An antibody Fv against a Mycoplasmatota virulence protein

The starting design was an antibody Fv that sat on a virulence protein from Mycoplasmatota mainly through its heavy-chain loops. CDR-H1 and CDR-H2 lay against the target's helices, while CDR-H3 reached along a neighbouring loop. All structures and outcomes here are computed predictions, untested by experiment.

Target sequence: MYGLVFYLKKEILMREYDQGESDYKQAYEDIRDILRHYGFHWLSNSFYFSRSINNLLQITKALQHIKSISWFKKALVSLHVFKMEDLSNFTEYIIGEE

Starting design: VH: QVQLVQSGAEVKKPGSSVKVSCKASGYYFISYYMHWVRQAPGQGLEWMGWIFAIRDETQYNEKFKGRVTITADKSTSTAYMELSSLRSEDTAVYYCARRYDKRMYWGQGTTVTVSS VL: DIQMTQSPSSLSASVGDRVTITCKASQNINIYLAWYQQKPGKAPKSLISSASRLNSGVPSRFSGSGSGTDFTLTISSLQPEDFATYFCQQQYSLPWTFGQGTKVEIK

Predicted structure:
Amino acid sequence: MYGLVFYLKKEILMREYDQGESDYKQAYEDIRDILRHYGFHWLSNSFYFSRSINNLLQITKALQHIKSISWFKKALVSLHVFKMEDLSNFTEYIIGEE
Amino acid sequence: QVQLVQSGAEVKKPGSSVKVSCKASGYYFISYYMHWVRQAPGQGLEWMGWIFAIRDETQYNEKFKGRVTITADKSTSTAYMELSSLRSEDTAVYYCARRYDKRMYWGQGTTVTVSS
Amino acid sequence: DIQMTQSPSSLSASVGDRVTITCKASQNINIYLAWYQQKPGKAPKSLISSASRLNSGVPSRFSGSGSGTDFTLTISSLQPEDFATYFCQQQYSLPWTFGQGTKVEIK
């Protein structure tokens, strides 16, 4: 199971997002849709995971696609891919009474 | 090489519909907005709308009052623009255009003539 | 909608002349303005983006300037291939709107 996390510099994203809209937040929705196409599901912020990706070759296809996006490249500070054993949701445990 | 290849010229009667195709190649079609722009004879350019194929999301210029429908076929990397209830003033060249890094890349244009 | 007004609507010039075309927006569009060249029977060709950024493959005799509401396209030394119609376009908000065009003709 693989995870992907990135960080974009907001002021560069606001300047470079090229859809003619002033709302840079739409850029994050565009990336979310692209990564979902490759089997990455959004978890929170800019953190994504995939249960369906089993090897590095599958990840390189997603990376090649997002590399083609000029405003993403210009705004990118860091991007990391990591392998993980488990992903557990403890939200209901924390906010629940019991 | 990025290419946008549009369907051929059409002659239509008032009240009918036209559907123009735009086949894209050389880039990731689904992750870029595809725009449609028209130009009447001797007149300026007029933005009609866009589609973002990965979300199947569209936006239209209100001027066309729901007469325009933009669609995409992701498997063939082809966008379509359909204009209904045609009038003589819809006679124009119709362009598809892709925006990349603030630049517009245009198809060759499709002439649509509306005459009785 | 943001209105884009070009001037002049046409001009006659000789090869070697300096040509200036202006574009005025009805409201502040920052630097989100593009310039296009269009020859008869052909699609528009992108010349300048973001008011002043020359697109690759465009000759250096073309330049753009301005911000806010007033923008200028300059051709420093007109060449035979530059006789065409030129359009500005705002890319600040939808619907995108274009100037009416400036036709540059040989004198």
């Amino acid at each position: 199971m693989y995870g992907l996390v990135f960080y974009l510099k907001k002021e560069i994203l606001m300047r470079e997002y090229d859809q003619g809209e002033s709302d840079y937040k739409q850029a994050y929705e565009d990336i979310r849709d692209i990564l979902r196409h490759y089997g990455f599901h959004w978890l929170s912020n800019s953190f994504y995971f995939s249960r369906s990706i089993n090897n590095l070759l599958q990840i390189t296809k997603a990376l090649q696609h997002i590399k083609s996006i000029s405003w993403f490249k210009k705004a990118l500070v860091s991007l990391h891919v990591f392998k993980m054993e488990d992903l557990s949701n403890f939200t209901e445990y924390i906010i629940g009474e019991e | 090489q990025v290419q946008l290849v549009q369907s051929g010229a059409e002659v239509k009667k008032p009240g009918s519909s036209v559907k123009v195709s735009c086949k894209a190649s050389g880039y990731y079609f689904i992750s870029y907005y595809m725009h449609w722009v028209r130009q009447a004879p001797g007149q300026g350019l007029e933005w009609m709308g866009w589609i973002f194929a990965i979300r199947d999301e569209t936006q239209y210029n209100e001027k066309f009052k729901g007469r325009v429908t933009i669609t995409a076929d992701k498997s063939t990397s082809t966008a379509y623009m359909e204009l209904s209830s045609l009038r003589s003033e819809d006679t124009a060249v119709y362009y598809c255009a892709r925006r990349y890094d603030k630049r517009m890349y245009w198809g060759q244009g499709t002439t649509v003539t509306v005459s009785s | 909608d943001i209105q884009m007004t070009q001037s002049p609507s046409s001009l006659s010039a000789s090869v070697g002349d300096r040509v200036t075309i202006t574009c005025k927006a009805s409201q502040n569009i920052n630097i989100y303005l593009a310039w296009y060249q269009q020859k008869p029977g052909k699609a528009p060709k992108s010349l300048i983006s973001s008011a002043s950024r020359l697109n690759s493959g465009v000759p250096s005799r073309f330049s753009g300037s301005g911000s806010g509401t007033d923008f200028t396209l300059t051709i420093s030394s007109l060449q035979p291939e530059d006789f065409a119609t030129y359009f500005c376009q705002q890319q600040y908000s939808l619907p995108w709107t274009f100037g009416q065009g400036t036709k540059v003709e040989i004198k």

Residues are numbered sequentially along each chain, not by an antibody scheme. CDR-H1 covered the target's Ile34, His37, Gln64, His65 and Ser68, and CDR-H2 met its acidic Asp30 and Asp33. CDR-H3 hydrogen-bonded to the target backbone from Arg15 to Asp18. The light chain touched only lightly. Each mutant was made from, and compared with, the best design so far, called the working design.

The first mutant had threonine in place of heavy-chain Tyr28, a CDR-H1 residue that packed against the target's Gln64, His65 and Ser68. Predicted binding was far weaker. The complex could no longer be modelled with confidence, probably because threonine is too short to cover the helical surface beneath the ring.

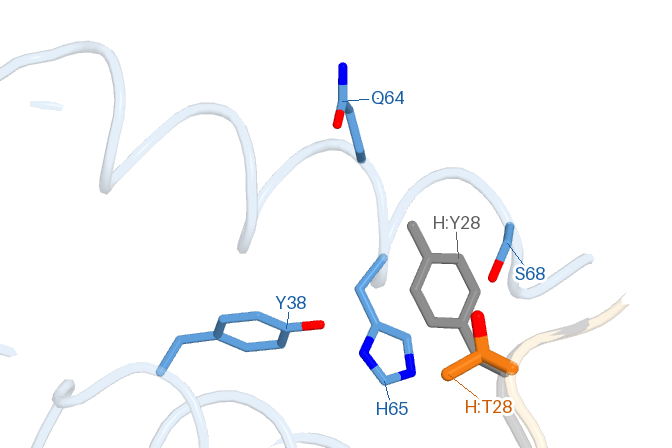
Threonine in place of heavy-chain Tyr28, overlaid on the earlier pose near the target's Gln64, His65 and Ser68, with the old side chain gray, the new one orange and target residues blue. Dashes in these pictures mark polar contacts in a single prediction; a bond that most other predictions lack is treated as absent in the text.

The same threonine was next combined with leucine in place of heavy-chain Tyr100, which rested on the target's Ser70 from CDR-H3. This pair ranked far worse. No reliable pose emerged, and since threonine alone had done similar damage, the leucine could not be judged.

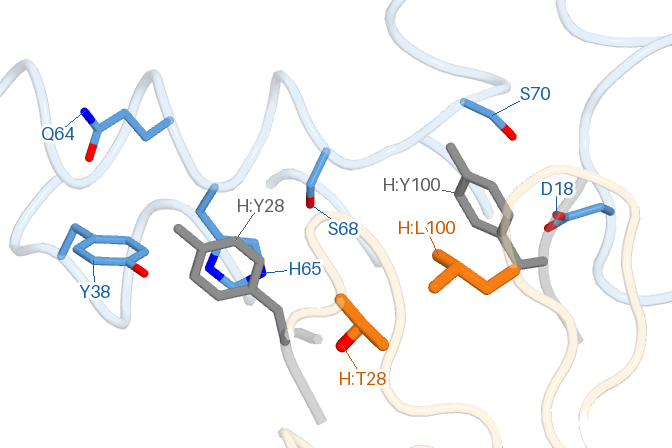
Threonine and leucine in place of heavy-chain Tyr28 and Tyr100, overlaid on the earlier pose near the target's Gln64, His65, Ser68 and Ser70.

Another pair put glutamine in place of heavy-chain Tyr28 and tyrosine in place of heavy-chain Asp101. That CDR-H3 aspartate formed a salt bridge with the target's Lys74, packed against Ser70 and bonded through its backbone to Asp18, though it also lay near the like-charged Glu16. The modelled interaction got much weaker. Its geometry was uncertain, and either mutation could have been responsible.

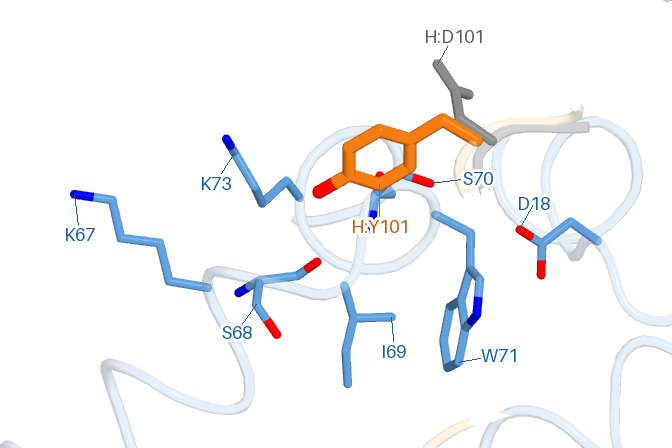
Tyrosine in place of heavy-chain Asp101, overlaid on the earlier pose near the target's Asp18, Ser70 and Trp71.

Tyrosine in place of heavy-chain Asp101, the partner of the target's Lys74, was then tried alone. It was predicted to bind far more weakly, with no trustworthy pose. Losing the salt bridge and adding a bulky ring presumably outweighed any relief of repulsion from the target's Glu16.

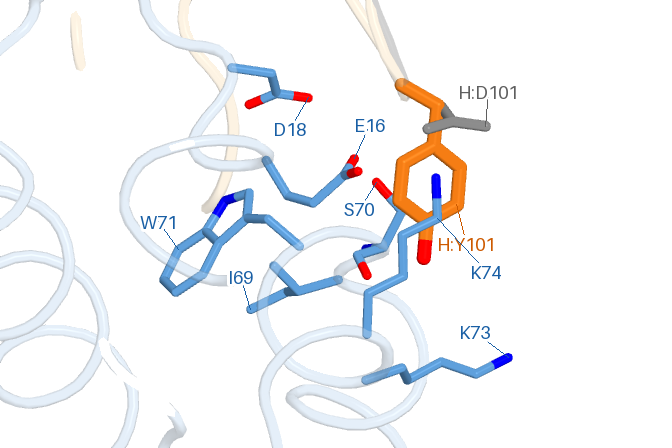
Tyrosine in place of heavy-chain Asp101, overlaid on the earlier pose near the target's Glu16, Asp18, Ser70 and Lys74.

Tryptophan in place of heavy-chain Tyr28 set a larger ring where tyrosine had covered the target's Gln64, His65 and Ser68. The mutant ranked worse, though by less than with threonine. Its placement was again uncertain. An aromatic face may preserve some packing, but tyrosine's particular size and shape seemed to suit this patch better.

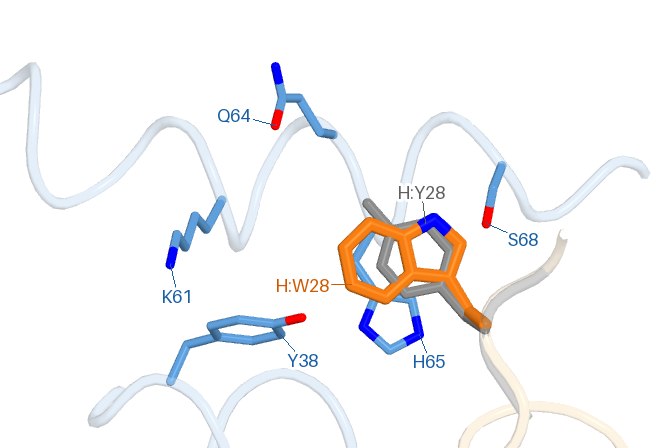
Tryptophan in place of heavy-chain Tyr28, beside the target's Gln64, His65 and Ser68.

In CDR-L1, tryptophan went in place of light-chain Tyr32, which had no consistent contact with the target. Predicted binding was essentially unchanged, and the mutation was not kept. The indole only grazed the target's Arg15, apparently too little to matter.

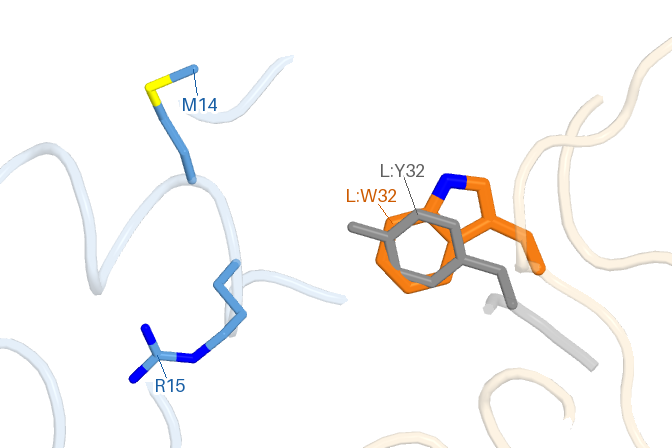
Tryptophan in place of light-chain Tyr32, near the target's Met14 and Arg15.

Threonine in place of heavy-chain Tyr33 removed a CDR-H1 ring that lay against the target's Gln19. The modelled interaction got weaker, and the pose became doubtful. A short, branched side chain probably could not reach across to that target loop.

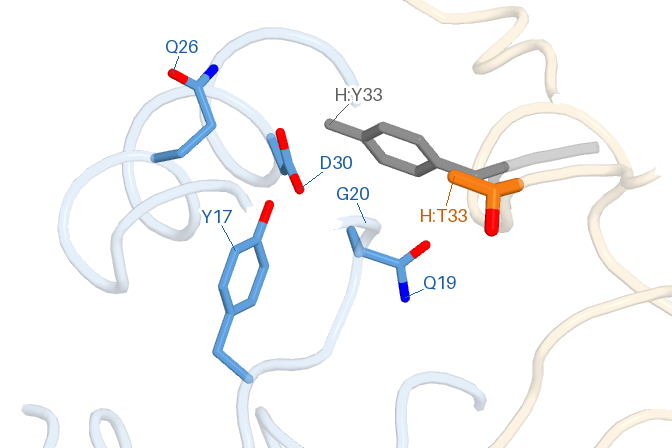
Threonine in place of heavy-chain Tyr33, near the target's Tyr17, Gln19 and Asp30.

The following mutant carried histidine in place of light-chain Asn55, a CDR-L2 residue with no lasting hold on the target. Predicted binding was stronger, and this became the working design. The histidine made no steady contact either, but light-chain Arg53 gained a salt bridge with the target's Glu16, and heavy-chain Tyr33 a backbone hydrogen bond to the target's Gln19. The effect was likely indirect, perhaps a small settling of the loops.

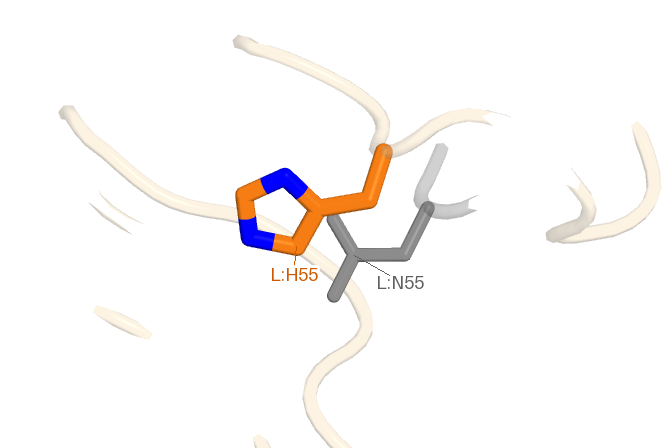
Histidine in place of light-chain Asn55, with no target residue close enough to show.

Proline in place of heavy-chain Tyr32 was then paired with lysine in place of heavy-chain Asp101. The tyrosine had hydrogen-bonded to the backbone of the target's Ser68, and the aspartate had bridged to its Lys74. This mutant ranked far worse and gave no dependable pose. Lysine would face a like charge and proline could distort CDR-H1, but their effects could not be separated.

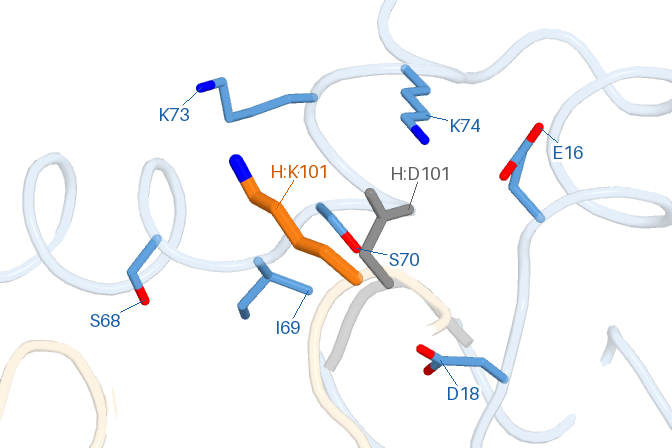
Lysine in place of heavy-chain Asp101, overlaid on the earlier pose near the target's Glu16, Ser70 and Lys74.

Phenylalanine in place of heavy-chain Arg99 altered a CDR-H3 residue that packed against the target's Asp18 and hydrogen-bonded to its backbone. Predicted binding was much weaker, with the Fv no longer confidently placed. A phenyl ring donates no hydrogen bond and probably suited this polar, acidic loop poorly.

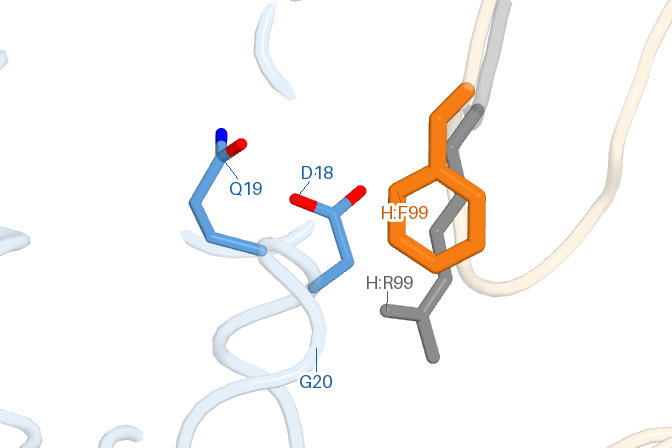
Phenylalanine in place of heavy-chain Arg99, near the target's Asp18, Gln19 and Gly20.

Asparagine in place of heavy-chain Tyr32 revisited the residue bonded to the backbone of the target's Ser68. The modelled interaction got stronger, so the asparagine joined the working design. It had no regular target contact itself, but heavy-chain Tyr100 now bonded to the Ser68 backbone, while heavy-chain Tyr33 lost its backbone bond to the target's Gln19. The smaller residue may have made room for the CDR-H3 ring to take over.

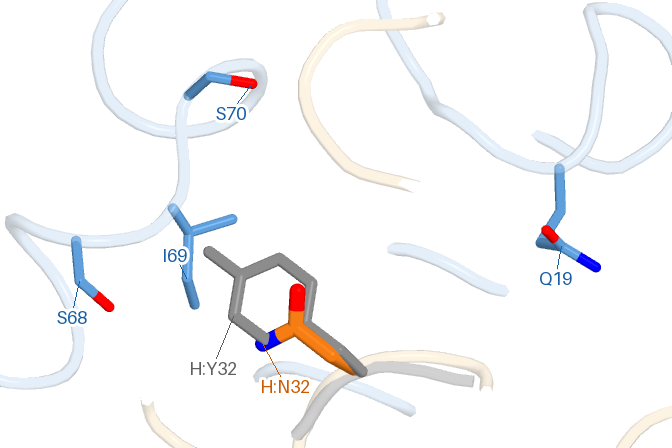
Asparagine in place of heavy-chain Tyr32, near the target's Gln19, Ser68 and Ser70.

In CDR-L3, tyrosine was put in place of light-chain Gln91, which did not reliably touch the target. The mutant ranked about the same and was set aside. The ring brushed the target's Gly20, while heavy-chain Arg99 lost its bond to the backbone of the target's Asp18. That bond alone may therefore not explain why phenylalanine cost so much at heavy-chain position 99.

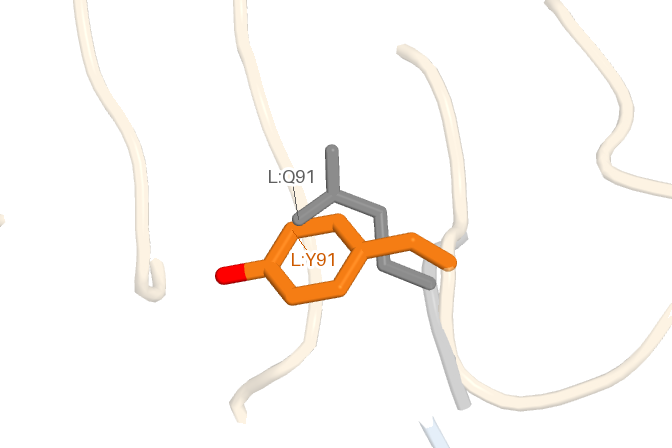
Tyrosine in place of light-chain Gln91, with no target residue near enough to draw.

Methionine in place of heavy-chain Arg55 changed the CDR-H2 residue that formed salt bridges with the target's Asp30 and Asp33 and packed against the latter. It was predicted to bind far more weakly, and no convincing pose was found. Methionine keeps much of the length but none of the charge, which suggested that charge mattered here.

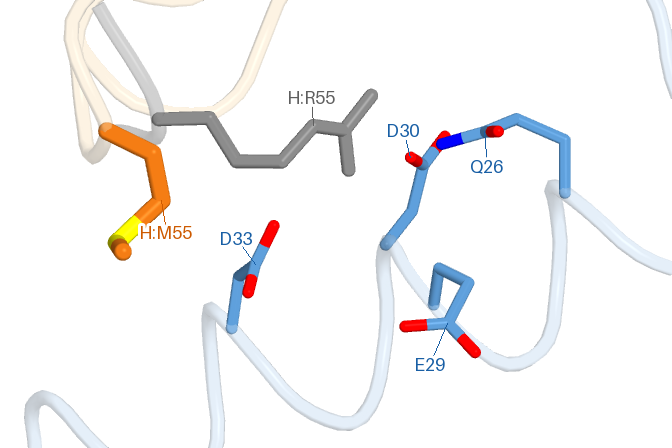
Methionine in place of heavy-chain Arg55, facing the target's Glu29, Asp30 and Asp33.

Asparagine in place of heavy-chain Arg55 offered the same target aspartates a polar side chain. The mutant ranked far worse. Asparagine did hydrogen-bond to the target's Asp33, but the arginine's salt bridges were gone, as was the one between light-chain Arg53 and the target's Glu16. A neutral donor apparently could not stand in for a long cation on this acidic helix.

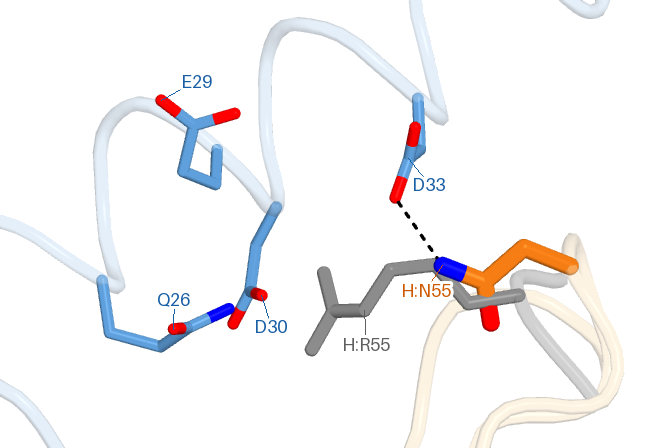
Asparagine in place of heavy-chain Arg55, facing the target's Glu29, Asp30 and Asp33.

Alanine in place of heavy-chain Thr58, in CDR-H2, came together with serine in place of light-chain Leu94, in CDR-L3. Neither original residue had a persistent target contact. The pair was predicted to bind more tightly, and both mutations were carried forward. The new residues also stayed clear of the target, so the contacts did not explain the gain, and neither could be credited alone.

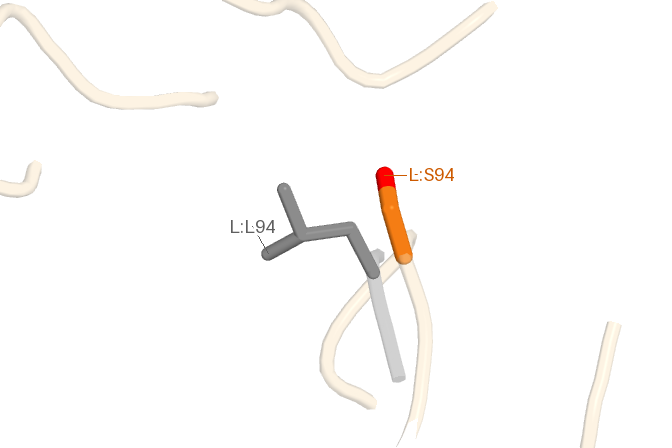
Serine in place of light-chain Leu94, with no target residue within drawing range.

Phenylalanine in place of light-chain Tyr92 took the hydroxyl off a CDR-L3 ring that just skimmed the target's Glu21. The modelled interaction held about level, and tyrosine was retained. Phenylalanine made only glancing contact with the target's Gly20 and Glu21, so the hydroxyl probably contributed little.

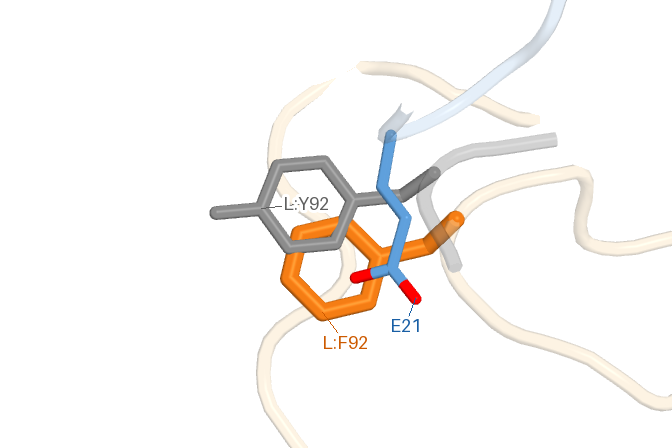
Phenylalanine in place of light-chain Tyr92, beside the target's Glu21.

Isoleucine went in place of light-chain Tyr32, which by then faintly touched the target's Met14. Predicted binding hardly moved, and the working design stood. Isoleucine made no steady contact. Together with the tryptophan result, this suggested a tolerant position at the rim.

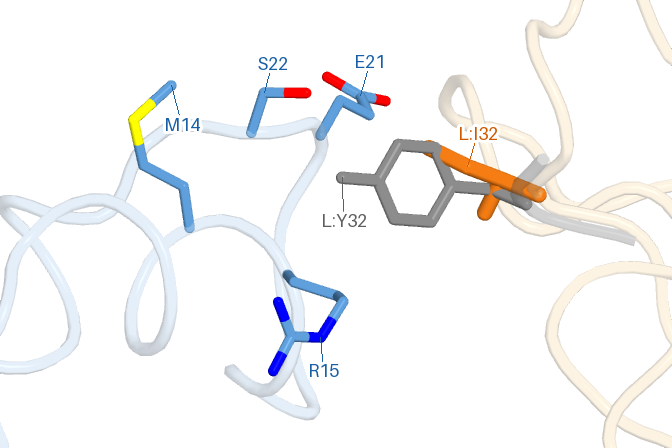
Isoleucine in place of light-chain Tyr32, near the target's Met14, Arg15 and Glu21.

The best design overall thus carried histidine in place of light-chain Asn55, serine in place of light-chain Leu94, asparagine in place of heavy-chain Tyr32 and alanine in place of heavy-chain Thr58. It ranked far better than the start, although its predicted interface was only moderately confident.

Final design: VH: QVQLVQSGAEVKKPGSSVKVSCKASGYYFISNYMHWVRQAPGQGLEWMGWIFAIRDEAQYNEKFKGRVTITADKSTSTAYMELSSLRSEDTAVYYCARRYDKRMYWGQGTTVTVSS VL: DIQMTQSPSSLSASVGDRVTITCKASQNINIYLAWYQQKPGKAPKSLISSASRLHSGVPSRFSGSGSGTDFTLTISSLQPEDFATYFCQQQYSSPWTFGQGTKVEIK

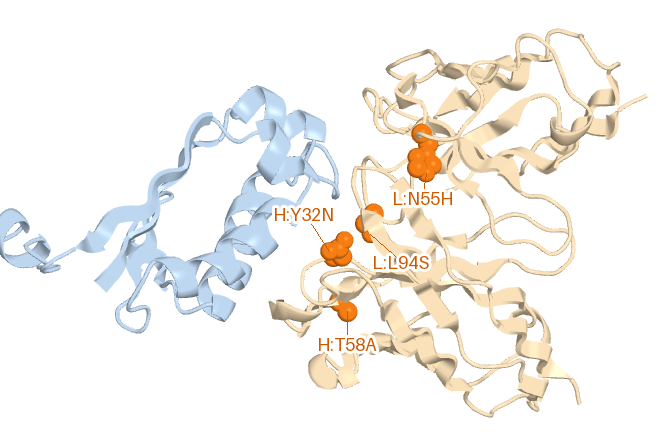
The final complex, with the target pale blue, the Fv pale orange and side chains that differ from the start as orange spheres.

Against this target, the predictions favored keeping the heavy-chain contacts: tyrosine at 28 over the target's Gln64, His65 and Ser68, tyrosine at 33 against its Gln19, arginine at 55 between its Asp30 and Asp33, arginine at 99 along its Asp18, and aspartate at 101 opposite its Lys74. Heavy-chain Ile30, Ser31, Phe52 and Ile54 also packed against the helices, and heavy-chain Lys102 bonded to the target's loop backbone, but these went untested. The predictions disfavored shrinking or enlarging the ring at heavy-chain 28, shrinking the one at 33, and putting neutral side chains at 55, 99 or 101. Swapping side chains at the light-chain rim made little difference. The modelled gains came from residues that made no steady target contact themselves, including a smaller, polar one at heavy-chain 32, and that may have helped their neighbours sit better.